The target is a DUF2605 domain-containing protein from Cyanobacteriota: MPPDHPDNEADTQATLLAQVLSPLLDDFQYWFQRSLTLLEAGPLQGTSAEDQAKLLTRVQQAMAETQTAASLLAVTDGQVGVDPAQVMHWHALVAECWVVARRHRSLSS

The starting binder is a nanobody (VHH) of 115 residues: QLQLVESGGGLVQAGGSMRLSCAASRNSFFPYMGWHRQAPGKQRELVAKIVLERIYYADSVKGRFTISRDNTKNTVYLQMNSLKVEDTAVYYCAALPLYDLRLYWGQGTQVTVSS

Co-folded model of the target and the binder:
Amino acid sequence: MPPDHPDNEADTQATLLAQVLSPLLDDFQYWFQRSLTLLEAGPLQGTSAEDQAKLLTRVQQAMAETQTAASLLAVTDGQVGVDPAQVMHWHALVAECWVVARRHRSLSS
Amino acid sequence: QLQLVESGGGLVQAGGSMRLSCAASRNSFFPYMGWHRQAPGKQRELVAKIVLERIYYADSVKGRFTISRDNTKNTVYLQMNSLKVEDTAVYYCAALPLYDLRLYWGQGTQVTVSS
């Protein structure tokens, strides 16, 4: 990070990380909320009712996890980070939701 | 370590256009890629970013600047139109790879807008 003010260097690094990581967690919540809206609106084309219900449960759990992570990041001023493995699991779930949404749109006239 | 290389800066007249590029040295998924700028005597500020396919702009550049990315080239772009003298700054690329969730910065590229 290119420093601009020596007295703020450590605070600037922590603040910039939180300013990057917090929006990432917000965007996971955004995509999970869009997915919840779709999954709750009615039966999806191309996805069984059982698979839809399982996906809904997984998205609800991930939403709660991302909300908790965002709260901890905010309360600790970035001292509590986020595990890359957790982020990988959230990203895989978002990608799955994108596939389900695309399939539903393509099969709906 | 990940390296970010900016290019495309230089001198341009007010009202003109310029395109910045930032290439990442490693193939990775980048949940965050963005552009920041720092004018002399000012704090660094966000210009534009892409977070999980959502795009955000600073109010001062909305409607004039466009951020985009090419995942096959691990490159993020900033198209700057209707440039103003107050856009003069060093522009820095920032990216956060999934594999370590650490924020990386480029060395910066100077953009100078003359009246």

The site on the target is mostly helical. It offers aliphatic side chains such as Leu16, Val20, Leu24 and Val87, and the aromatic rings of Phe28, Tyr30, Trp31 and Trp98, interspersed with polar residues such as Gln19, Asp27 and His91. Numbering runs sequentially along each chain and follows no antibody scheme. Nothing here has been assayed: all structures and effects on binding are model predictions.

Each variant is made from the best design so far, the incumbent, and compared with it. The first incumbent is the starting nanobody, which cannot be placed reliably on the target, so its contacts are unknown.

Y32K replaces an aromatic residue in the binder's CDR1, the first of its three binding loops, with a flexible, positively charged one. Predicted binding is weaker, and Tyr32 stays. The variant has no dependable pose either, but the loss of a broad ring surface could be costly at so hydrophobic a site.

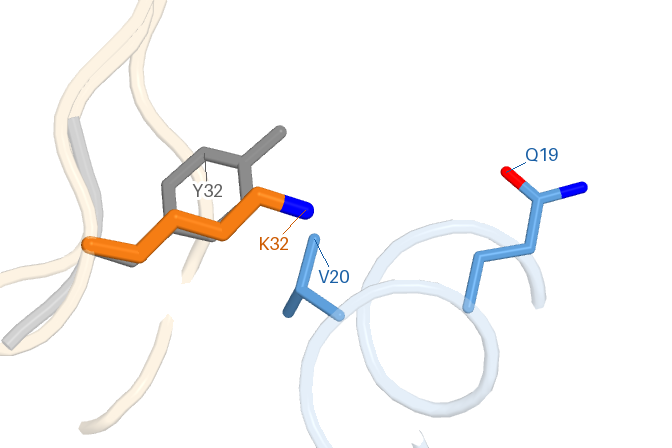
Y32K is shown near target Gln19 and Val20, with the old side chain gray, the new one orange and target residues blue. Each close-up shows one of several predicted models, with close polar atoms joined by dashes; the text counts only contacts that most of the models share.

In CDR3, L103I moves a side-chain branch closer to the backbone while preserving size and hydrophobicity. Predicted affinity is about the same, so the incumbent keeps Leu103. No contacts can be assigned, though the result suggests that either aliphatic shape is acceptable here.

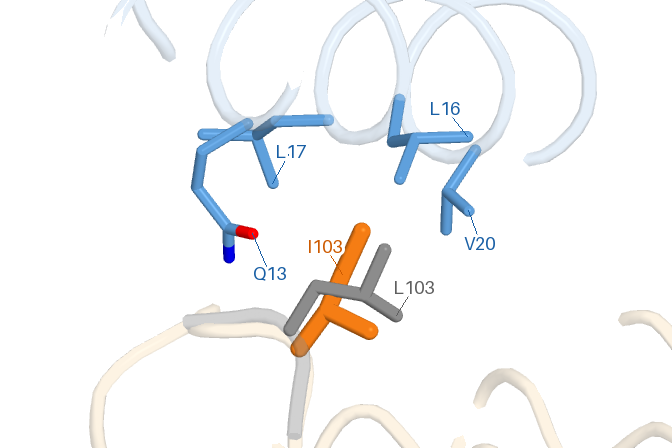
L103I is shown with target Gln13, Leu16, Leu17 and Val20.

V51Y exchanges a compact valine in CDR2 for a much larger ring bearing a hydroxyl. The variant has lower predicted affinity and is set aside. Its placement is uncertain, so crowding by the tyrosine is only a possible explanation.

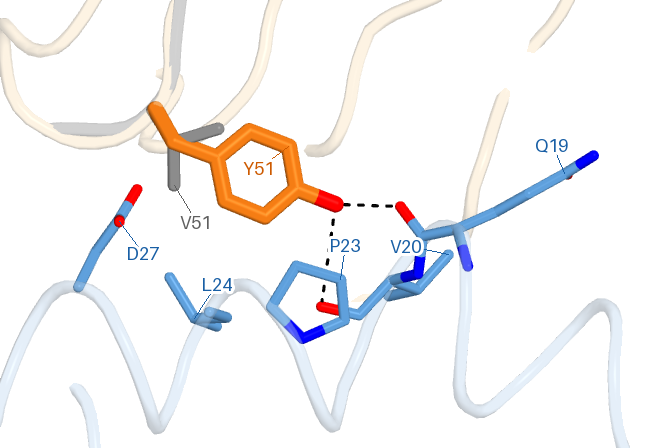
V51Y appears beside target Gln19, Val20, Pro23, Leu24 and Asp27.

Also in CDR2, Y56N trades a tyrosine for a short amide. Predicted binding hardly changes, and Tyr56 is retained. Both side chains can form hydrogen bonds, but without a reliable pose there is no telling whether they serve the same purpose.

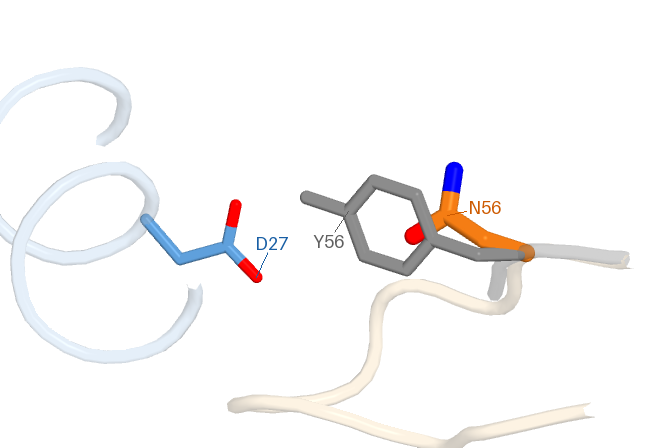
Y56N is shown with target Asp27.

L101D puts a carboxylate in place of a hydrophobic CDR3 side chain of similar shape. Predicted affinity is lower, and the leucine stays. The contacts remain unresolved. Aspartate is costly to strip of water, which could matter if this position needs to lie against a nonpolar surface.

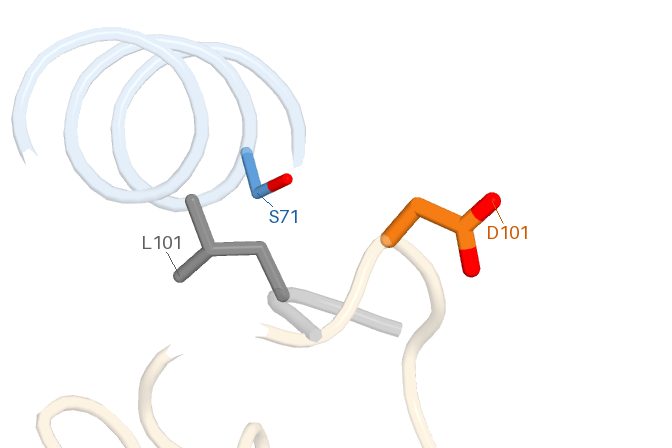
L101D is shown near target Ser71, with the old binder laid onto the new pose.

Y99V shrinks another CDR3 residue from an aromatic ring to a small branched group. This leaves predicted binding much as it was, and the mutation is not adopted. With the pose still unsettled, the modest inference is that the ring contributes little.

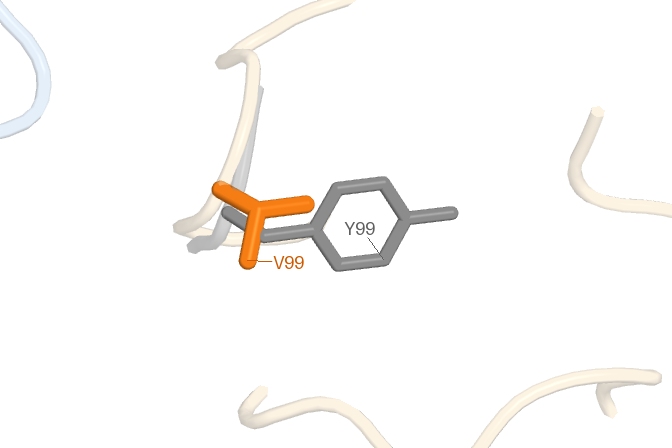
Y99V is shown with no target residue close enough to draw.

R54Y removes a positive charge from CDR2 and supplies a neutral aromatic side chain. The result is weaker predicted binding, so Arg54 remains. The arginine might pair with an acidic group on the target, although neither design is placed well enough to show this.

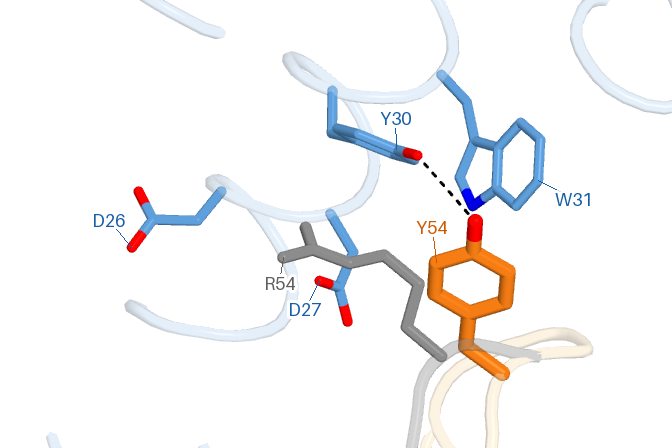
R54Y appears with target Asp26, Asp27, Tyr30 and Trp31.

Back in CDR3, L103K replaces leucine with a longer chain ending in a charged amine. Predicted affinity falls, and the incumbent stands. No trustworthy contacts are available, but the tolerance of isoleucine and the penalty for lysine together suggest a position that prefers nonpolar chemistry.

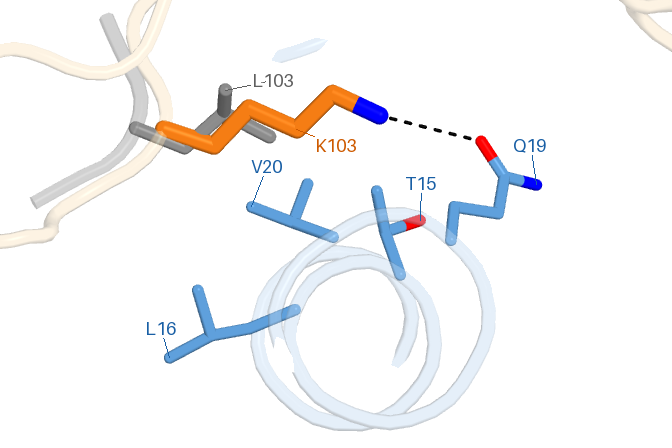
L103K is shown beside target Thr15, Leu16, Gln19 and Val20.

R54W gives the CDR2 arginine's place to tryptophan, the largest aromatic residue. Binding is predicted to be weaker, and the variant is dropped. Its pose is also uncertain. Two different rings have now fared worse than arginine, which points to a need for its charge or its flexible reach.

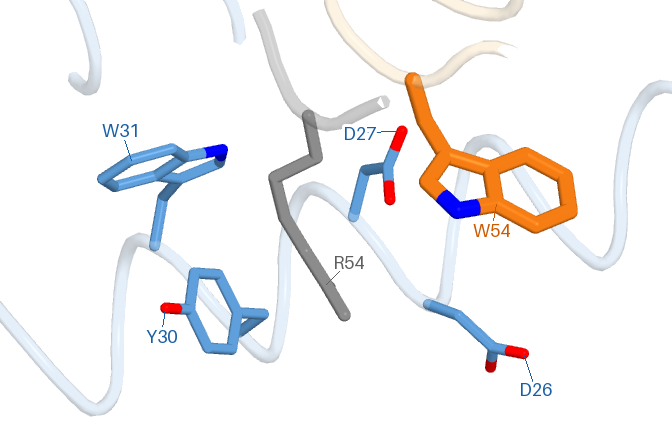
R54W is shown among target Asp26, Asp27, Tyr30 and Trp31.

Y99F removes only the hydroxyl from the CDR3 tyrosine. Predicted affinity is essentially unchanged, and Tyr99 stays. Although the variant cannot be placed with confidence, it agrees with Y99V: neither the hydroxyl nor the ring seems to matter much.

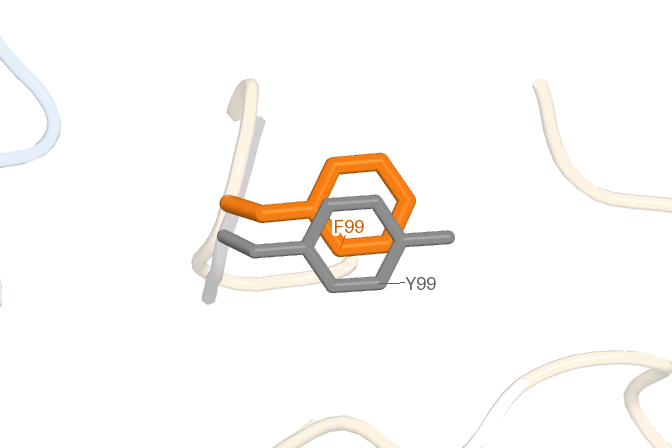
Y99F is shown without target residues, as none is near enough to draw.

At the next CDR3 position, D100S replaces a negative charge with a small, neutral hydroxyl group. Predicted binding is about level with the incumbent's, so Asp100 is kept. In the variant's model, Ser100 makes no consistent contact with the target, which would fit a position with little direct role in binding.

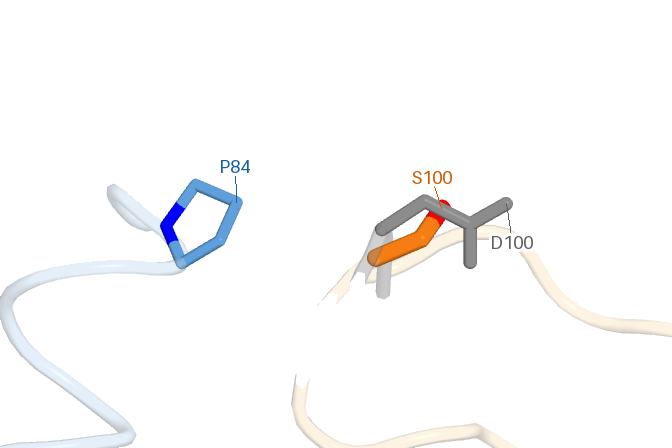
D100S appears with target Pro84.

L98I swaps a CDR3 leucine, whose contacts are unknown, for its isomer. Predicted affinity is higher, and this variant becomes the incumbent. The binder now has a defined pose, in which Ile98 rests against target Val87, Met88 and His91. Isoleucine branches at the beta carbon, which changes its outline and restricts the backbone. It may therefore fit this helical patch better or steady the loop, though the missing starting pose prevents a direct comparison.

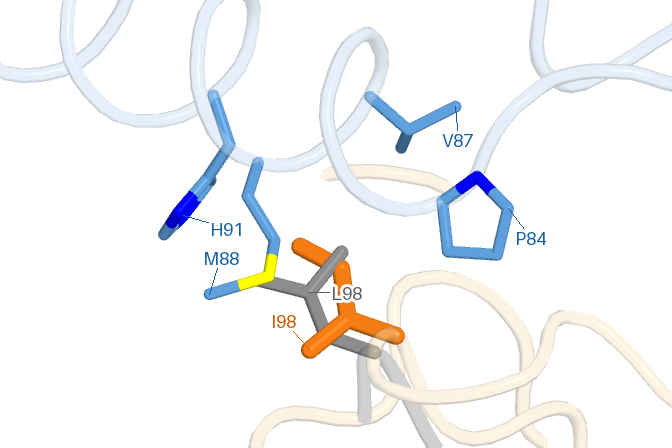
L98I is shown with target Pro84, Val87, Met88 and His91.

R54Y is next made in the design carrying Ile98. Here the binder's Arg54 lies against target Asp27 and Tyr30 and forms a salt bridge with Asp27. Predicted binding weakens, and the arginine is retained. With Tyr54, the binder can no longer be placed reliably. Loss of the charge pair is a likely cause, and could also account for the earlier tyrosine and tryptophan results.

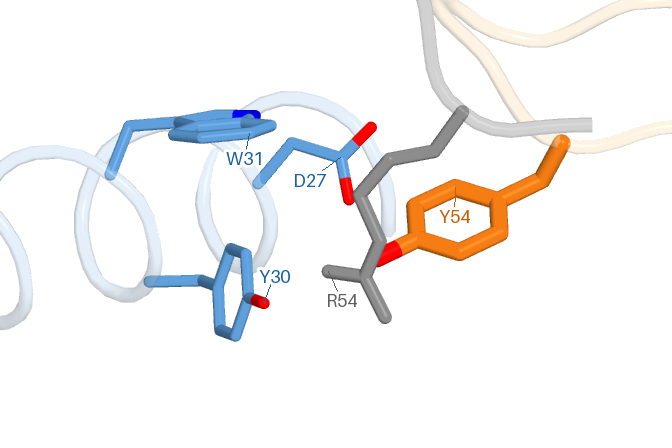
R54Y is shown beside target Asp27, Tyr30 and Trp31.

F29Y adds a hydroxyl to a CDR1 phenylalanine that touches target His91. Predicted affinity is far higher, and the mutation joins L98I in a new incumbent. Tyr29 touches the same histidine, with no new hydrogen bond evident, so the contacts do not explain the size of the gain. A more polar ring tip might suit a partly exposed position or favor a useful loop conformation.

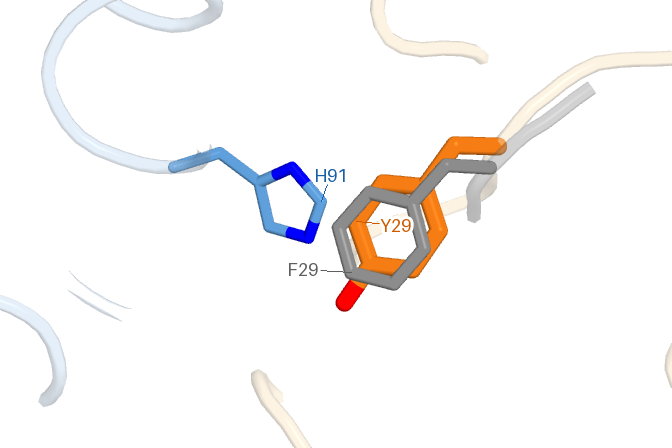
F29Y appears alongside target His91.

Its CDR1 neighbor Ser28 has no persistent contact with the target, and S28V makes this residue branched and nonpolar. Predicted binding is stronger, so Val28 is carried forward with Tyr29 and Ile98. The valine also lacks a lasting target contact. Any benefit is presumably indirect, perhaps through restricting the loop that presents Tyr29.

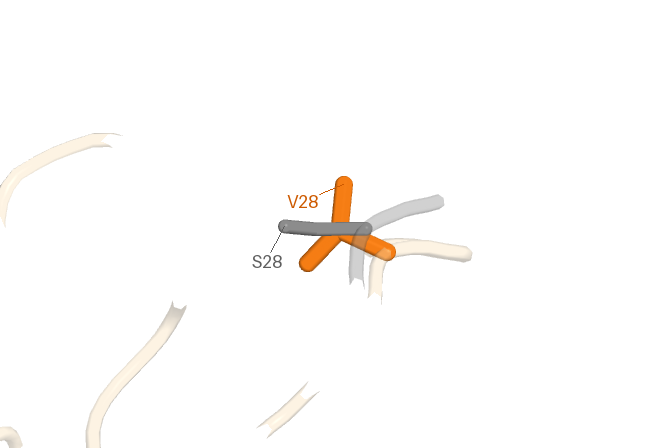
S28V is shown with no target residue within drawing range.

L52I shifts the branch point of a CDR2 leucine that nestles among target Leu24, Asp27, Phe28 and Trp31, while its backbone forms a hydrogen bond to Trp31. Predicted affinity is far lower, and the incumbent keeps Leu52. Ile52 preserves all those interactions and also reaches target Trp98, so the contacts alone do not account for the loss. Branching next to the backbone may strain the loop or fit the hydrophobic patch less closely. Touching more residues need not mean fitting them better.

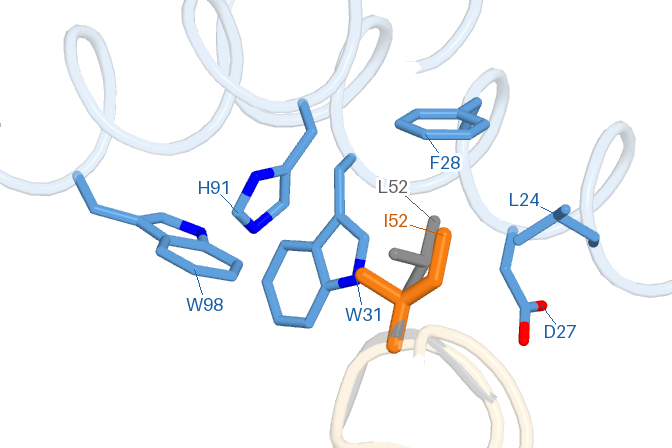
L52I is shown among target Leu24, Asp27, Phe28, Trp31, His91 and Trp98.

The best design overall combines S28V, F29Y and L98I. Its predicted binding is far stronger than that of the starting nanobody, and its interface is modelled with moderate confidence.

Its sequence is: QLQLVESGGGLVQAGGSMRLSCAASRNVYFPYMGWHRQAPGKQRELVAKIVLERIYYADSVKGRFTISRDNTKNTVYLQMNSLKVEDTAVYYCAALPIYDLRLYWGQGTQVTVSS

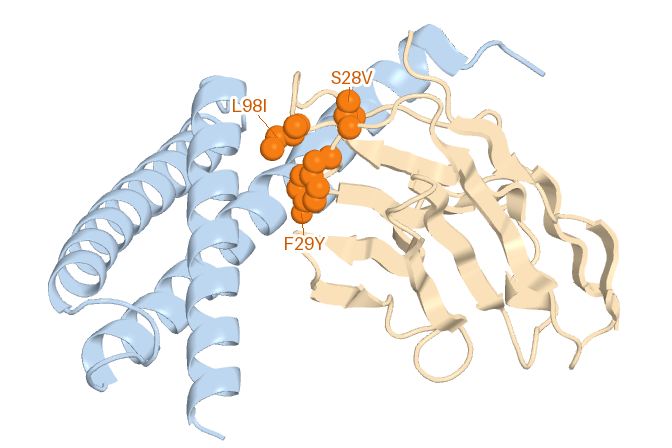
The final complex is shown with the target pale blue, the binder pale orange and the side chains changed by S28V, F29Y and L98I as orange spheres.

For this target, the predictions favor a binder that covers the nonpolar surfaces with closely matched side chains. In CDR3, Ile98 meets target Val87, Met88 and His91, and Leu101 meets target Val82, Pro84 and Val87. The binder's Tyr32, Leu96 and Leu103 gather around target Val20, with Leu103 also reaching target Leu16. Binder Pro31, Val51 and Leu52 cover target Leu24, and Leu52 extends to target Phe28 and Trp31. In CDR1, tyrosine is preferred to phenylalanine at position 29, against target His91, and valine to serine at position 28.

Polar interactions accompany this packing. Target Asp27 forms a salt bridge with binder Arg54 and a hydrogen bond with binder Tyr56, and binder Lys49 donates a hydrogen bond to the backbone of target Gln19. Of these, the arginine has the best support, since position 56 accepts asparagine in the starting design and Lys49 is untested. Binder positions 99 and 100 appear permissive.

The predictions argue against the charged replacements tried at binder positions 32, 101 and 103, all of which face hydrophobic residues in the final model. They also disfavor a bulky ring at 51 and an aromatic replacement for Arg54. Even isomers need to be judged position by position: leucine and isoleucine fare alike at 103, but the predictions favor isoleucine at 98 and strongly favor leucine at 52.